The binder in this series covered a patch of Ferredoxin-1, a small iron-sulfur electron carrier, formed by a short stretch of helix and the loops around it. That surface mixes acidic side chains with cysteines, a proline and small aliphatic residues. The starting binder was a helical miniprotein of 90 residues.

Target sequence: MAFVVTDNCIKCKYTDCVEVCPVDCFYEGPNFLVIHPDECIDCALCEPECPAQAIFSEDEVPEDMQEFIQLNAELAEVWPNITEKKDPLPDAEDWDGVKGKLQHLER

Starting binder sequence: SHKHLKILEELIDYLEEFVKNLPKDTRKELERLLSKHRNAIELMKKYSEERQKEIVLEMIEAIRIIFGDYTDDEALDKRILRFYERVENA

All structures and binding outcomes here were predicted by computer, and none was measured. Each variant carried one substitution in the binder, chosen by a script, and was compared with the template, meaning the best design up to that point. The first template was the starting binder, which the modelling could not place on the target with confidence.

## Variant 1: p.Lys36Ser

The substitution p.Lys36Ser replaced a long, positive side chain in the binder's second helix with a short, polar one. With the starting pose uncertain, Lys36 had no identifiable partner. Predicted affinity was lower, and the template was kept. The variant's pose was also uncertain, although giving up a positive charge could plausibly be costly against an acidic target.

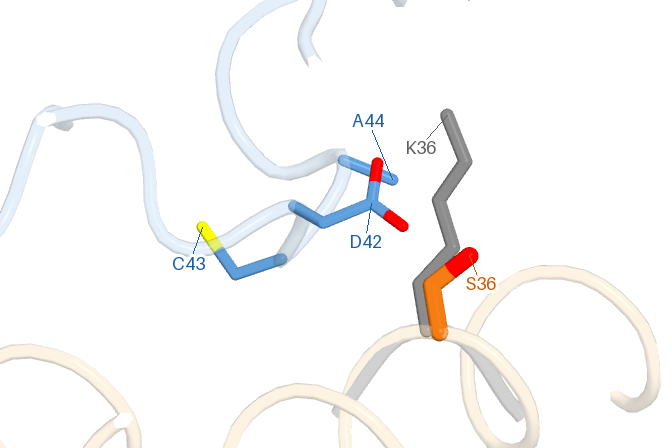
Close-up of p.Lys36Ser near target Asp42, Cys43 and Ala44, with the old binder laid onto the new pose, the old side chain in gray, the new one in orange and target residues in blue. Dashes in these pictures mark polar contacts in a single prediction; some don't hold up in repeat predictions, and the text doesn't count them.

## Variant 2: p.Leu43Tyr

Further along the second helix, p.Leu43Tyr put a larger aromatic ring in place of a leucine whose contacts were likewise unknown. Computed binding went down, so Leu43 stayed. No reliable binding mode emerged. The ring may have been too bulky for this position, but there were no contacts to confirm that.

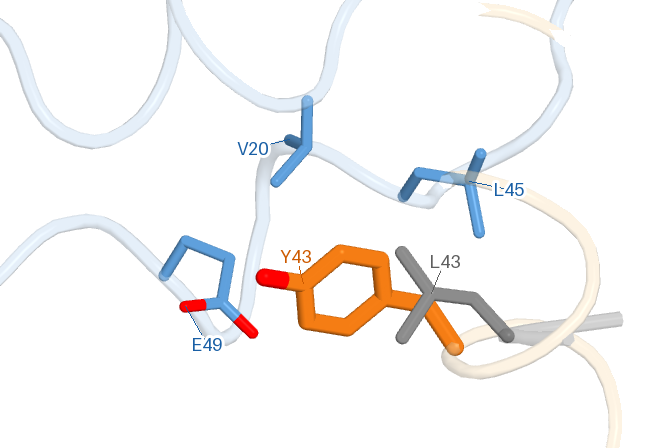
Close-up of p.Leu43Tyr with target Val20, Leu45 and Glu49.

## Variant 3: p.Arg51His

In the third helix, p.Arg51His exchanged an arginine, still without an assignable partner, for a shorter and mostly neutral side chain. Predicted affinity was about the same, and the substitution was not carried forward. Since neither design docked convincingly, the comparison said little about what this position needed.

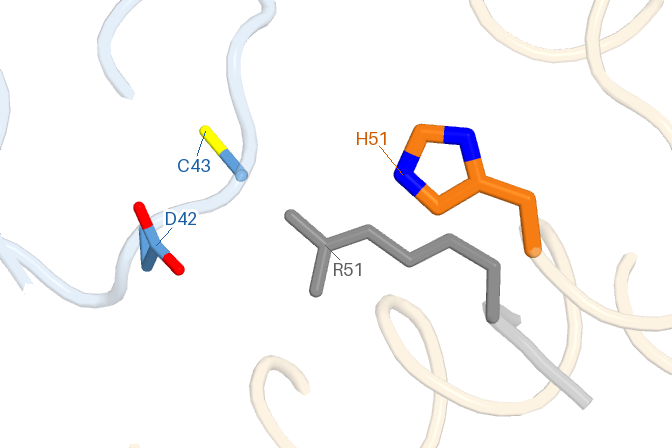
Close-up of p.Arg51His with target Asp42 and Cys43.

## Variant 4: p.Arg32Ala

The substitution p.Arg32Ala cut a positive side chain in the second helix back to a methyl group. What Arg32 touched in the starting design could not be established. The variant was expected to be a weaker binder and was set aside. Its placement remained unresolved, so the loss of attraction to the acidic target was only a possible explanation.

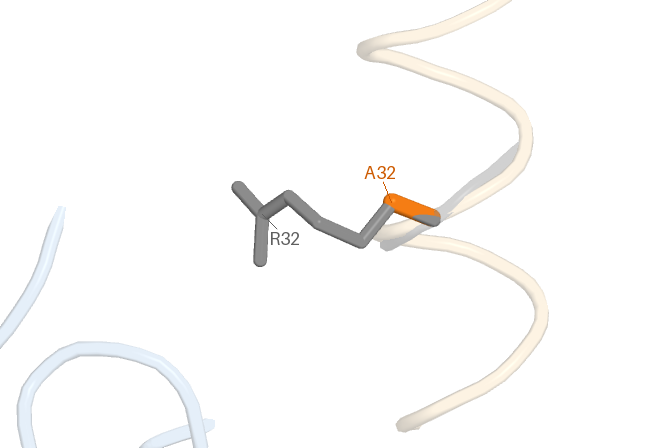
Close-up of p.Arg32Ala, with the old binder laid onto the new pose and no target residue near enough to be drawn.

## Variant 5: p.Ile66Lys

In the third helix, p.Ile66Lys turned a hydrophobic residue with no known target contacts into a charged one. Predicted affinity increased, and this variant became the template. The binder now settled into a defined pose, yet Lys66 itself made no lasting contact with the target. The benefit was presumably indirect, perhaps through a more favorable overall charge or a change in how the helices sat together.

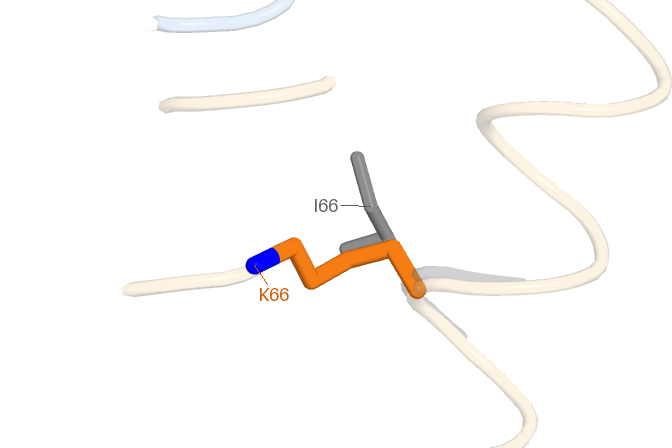
Close-up of p.Ile66Lys, with no target residue near enough to be drawn.

## Variant 6: p.Arg32Tyr

The substitution p.Arg32Tyr placed a neutral aromatic residue in the second helix. In the template, Arg32 formed a salt bridge with target Asp24 and rested against target Thr83. Computed binding went down sharply, and the arginine was retained. The variant no longer had a dependable pose. Tyrosine offers bulk and a hydroxyl but cannot form an ion pair, which suggested that the salt bridge helped hold the binder in place.

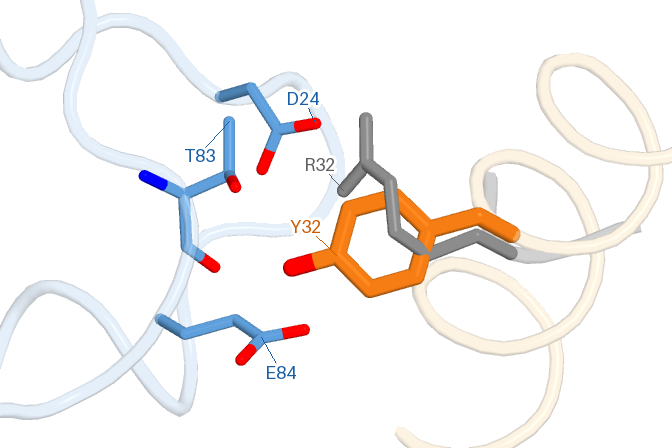
Close-up of p.Arg32Tyr with target Asp24, Thr83 and Glu84, the variant laid onto the earlier design's pose.

## Variant 7: p.Arg32Lys

At the same position, p.Arg32Lys kept the positive charge while changing the group that met target Asp24 and Thr83. Predicted affinity was lower, leaving the template unchanged. Again the binder could not be placed reliably. The decline was smaller than with tyrosine, so charge probably counted for something. Arginine's longer reach and flat guanidinium group, which can donate several hydrogen bonds, may have supplied what lysine lacked.

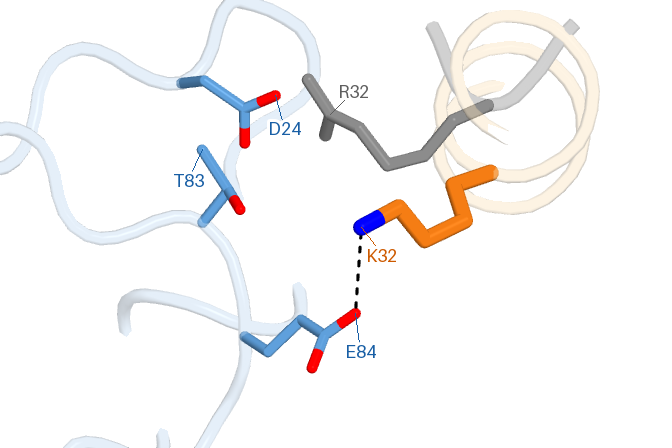
Close-up of p.Arg32Lys with target Asp24, Thr83 and Glu84.

## Variant 8: p.Asn39Leu

The substitution p.Asn39Leu made a polar position in the second helix hydrophobic. Asn39 had only grazed target Glu19. The variant was expected to be a stronger binder and took over as the template. Leu39 lay against target Val20, and binder Arg32 picked up a contact with target Glu84. The likely reason for the gain was that a marginal polar contact gave way to burial of nonpolar surface. Leucine also favors a helix more than asparagine does.

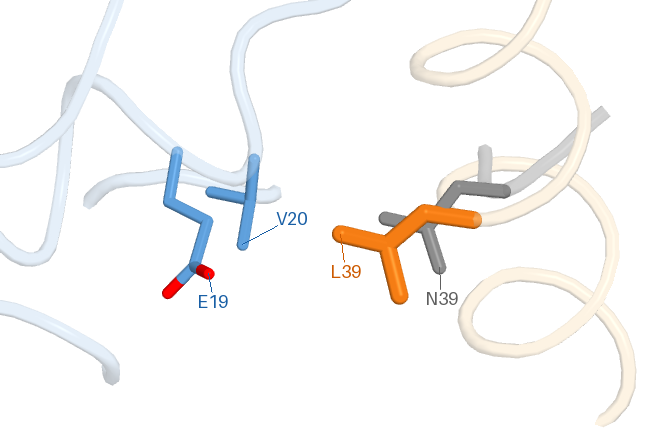
Close-up of p.Asn39Leu with target Glu19 and Val20.

## Variant 9: p.Ile12Val

In the first helix, p.Ile12Val removed a single carbon from a residue that had no persistent contact with the target. Computed binding went up, and the substitution was carried forward. Val12 did not engage the target either, so the contacts did not explain the result. A small adjustment within the binder's own fold was one possibility.

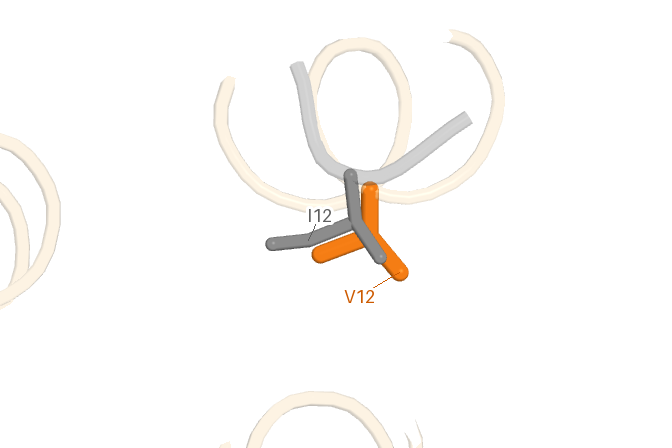
Close-up of p.Ile12Val, with no target residue near enough to be drawn.

## Variant 10: p.His37Gln

The substitution p.His37Gln introduced a flexible amide in the second helix, where the histidine ring had leaned on target Pro22. Predicted affinity was higher, making this the new template. Gln37 formed a hydrogen bond to the backbone of target Pro22, while binder Ala40 came against that proline and binder Ala62 against target Val23. Binder Arg32 left target Asp24 and Thr83 and formed a salt bridge with target Glu84. Glutamine probably suited this spot because it could reach a backbone carbonyl while letting the neighboring small residues sit closer to the loop.

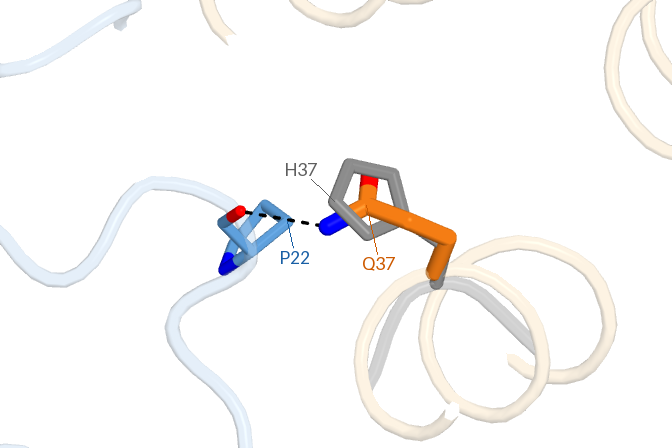
Close-up of p.His37Gln with target Pro22.

## Variant 11: p.Met44Tyr

In the second helix, p.Met44Tyr put a rigid ring in place of a flexible methionine that lay against target Leu45. Predicted affinity decreased steeply, and Met44 was kept. Tyr44 still touched target Leu45, and it added both side-chain packing and a backbone hydrogen bond with target Cys43. However, binder Tyr47 lost its own hydrogen bond to that cysteine's backbone, and binder Arg32 moved from target Glu84 back to Asp24 and Thr83. The new ring may have displaced a better-placed neighbor, so that extra contacts at one position came at the expense of the overall fit.

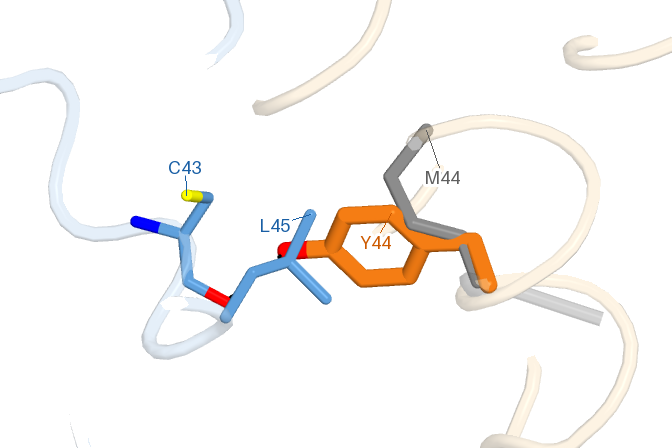
Close-up of p.Met44Tyr with target Cys43 and Leu45.

## Variant 12: p.Lys36Gln

The substitution p.Lys36Gln removed the charge from a well-connected residue in the second helix. Lys36 lay against target Asp24, formed a salt bridge with it, and donated hydrogen bonds to the backbone of target Val18 and Thr83. The variant was expected to be a weaker binder and was not adopted. Gln36 bonded to the backbone of target Val18 and Cys21 but lost the other contacts, while binder Arg32 traded target Glu84 for Asp24 and Thr83. A neutral amide apparently could not replace an ammonium group that served a carboxylate and backbone carbonyls at once, which also fitted the earlier result with serine.

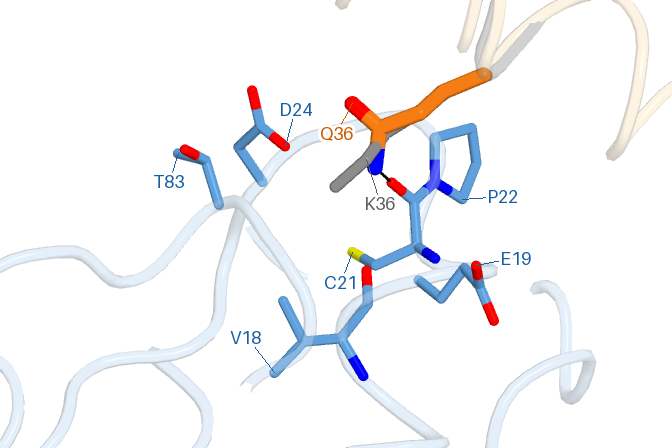
Close-up of p.Lys36Gln with target Val18, Glu19, Cys21, Pro22, Asp24 and Thr83.

## Variant 13: p.Lys78Arg

In the fourth helix, p.Lys78Arg swapped one positive residue for another at a position with no stable target contact. Computed binding was essentially unchanged, and the template stood. Arg78 did not engage the target either. Binder Arg32 again shifted from target Glu84 to Asp24 and Thr83, this time at no evident cost. That suggested it could use either acidic partner, and that the same shift was unlikely to explain the losses in other variants.

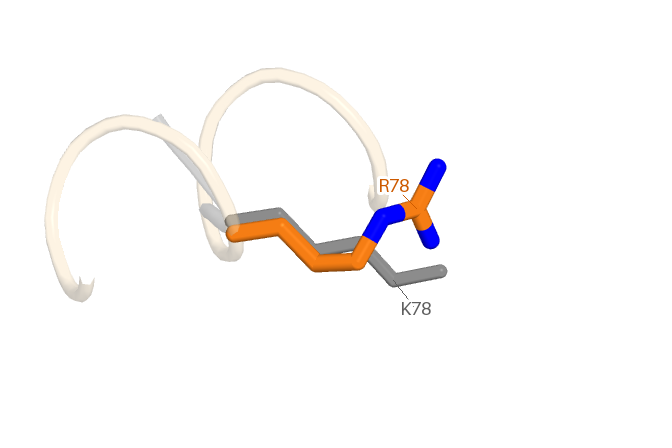
Close-up of p.Lys78Arg, with no target residue near enough to be drawn.

## Variant 14: p.Lys36Asp

The substitution p.Lys36Asp reversed the charge of the lysine that linked target Asp24 with the backbone of target Val18 and Thr83. Predicted affinity was much lower, so Lys36 remained. The modelling found no trustworthy pose for the variant. A short carboxylate cannot donate hydrogen bonds to carbonyls and would be expected to repel target Asp24. This was consistent with a larger penalty than either neutral replacement had incurred.

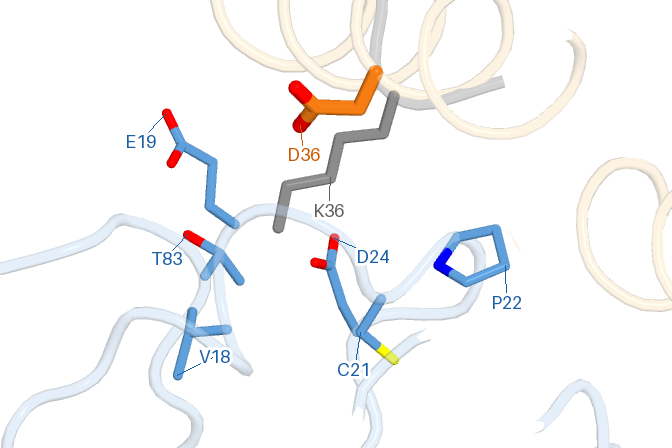
Close-up of p.Lys36Asp with target Val18, Glu19, Cys21, Pro22, Asp24 and Thr83, the variant laid onto the earlier design's pose.

## Variant 15: p.Arg32Glu

One helical turn away, p.Arg32Glu made a positive side chain negative. In this template, Arg32 rested on target Glu84 and formed a salt bridge with it. The variant was expected to be a far weaker binder and was discarded. Glu32 sat close to target Glu84, so an attraction had probably become a repulsion. Together with the alanine, tyrosine and lysine variants, this pointed to a preference for arginine in particular.

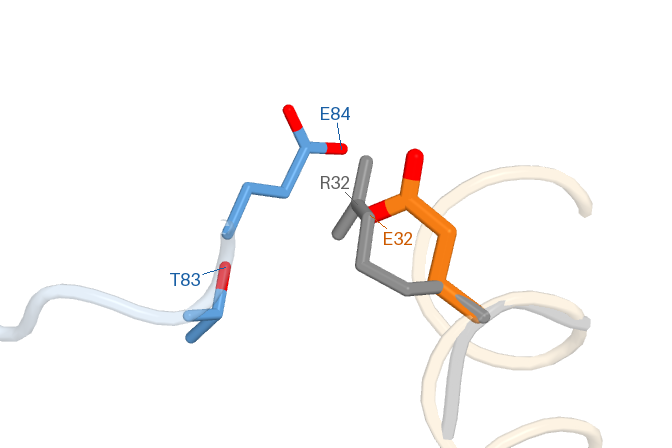
Close-up of p.Arg32Glu with target Thr83 and Glu84.

## Variant 16: p.Ala62Leu

In the third helix, p.Ala62Leu enlarged a small residue that touched target Val23. Computed binding went down by a wide margin, and the alanine was kept. Leu62 contacted the same valine without gaining another partner, and binder Arg32 switched from target Glu84 to Asp24 and Thr83. The contacts alone did not account for so large a loss. A plausible reading was that alanine already filled the available space and leucine crowded it.

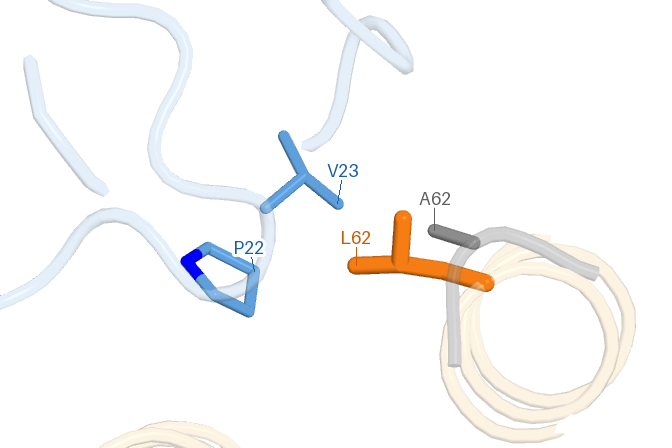
Close-up of p.Ala62Leu with target Pro22 and Val23.

## Variant 17: p.Glu58Lys

Also in the third helix, p.Glu58Lys reversed the charge of a residue that lay alongside target Ile41. Predicted affinity showed no clear change, and the template kept Glu58. Lys58 maintained the contact with target Ile41, and binder Arg32 added one with target Thr83. Glutamate and lysine both have nonpolar stems, so the contact probably depended on that part of the side chain more than on the charged tip.

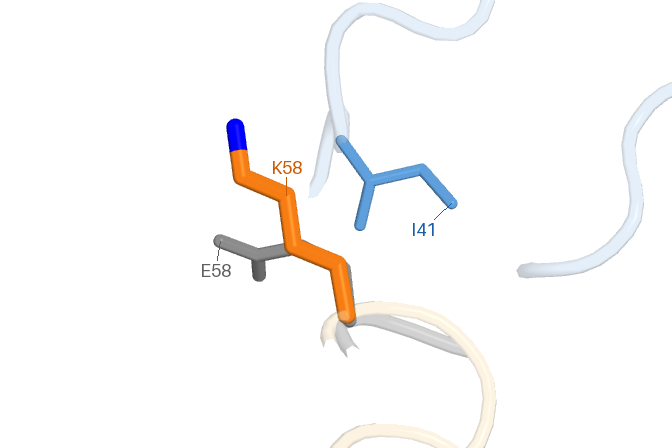
Close-up of p.Glu58Lys with target Ile41.

## The final design

The best design overall was variant 10, which combined p.Ile66Lys, p.Asn39Leu, p.Ile12Val and p.His37Gln. Its predicted affinity was far higher than that of the starting binder, and its interface was modelled with confidence.

Final binder sequence: SHKHLKILEELVDYLEEFVKNLPKDTRKELERLLSKQRLAIELMKKYSEERQKEIVLEMIEAIRIKFGDYTDDEALDKRILRFYERVENA

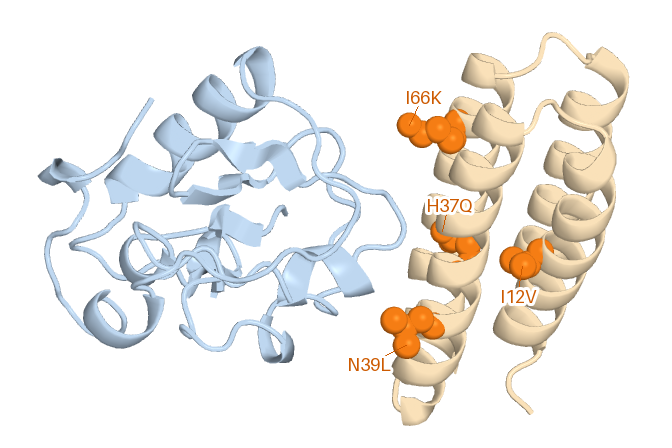
The whole final complex, with the target in pale blue, the binder in pale orange and the side chains that differ from the start as orange spheres.

## What the predictions favored

The interface was carried by the binder's second and third helices and the loop between them. At its acidic end, the predictions favored two long, positive side chains. Binder Arg32 paired with target Glu84 or Asp24, and binder Lys36 joined target Asp24 to the backbone of target Val18 and Thr83. Every replacement tried at either position lowered predicted affinity. Nearby, binder Glu29 sat close to the like charge of target Asp24, a possible liability that went untested.

Over the nonpolar part of the site, the predictions favored moderate aliphatic side chains. Binder Leu39 and Leu43 covered target Val20, while binder Leu43 and Met44 met target Leu45. The ridge of target Pro22 and Val23 was matched by binder Ala40, Met59 and Ala62, with binder Gln37 bonding to the proline's backbone. At the far edge, binder Tyr47 and Arg51 bonded to the backbone of target Cys43 and Asp42, respectively, and binder Ile55 rested on that cysteine. Binder position 58, beside target Ile41, accepted either charge. Away from the contacts, Val12 and Lys66 were favored in the binder for reasons that remained unclear.

The predictions argued against neutralizing binder positions 32 and 36, and more strongly against making them acidic. They also disfavored added bulk where the fit appeared already close, as with tyrosine at binder position 43 or 44 and leucine at 62.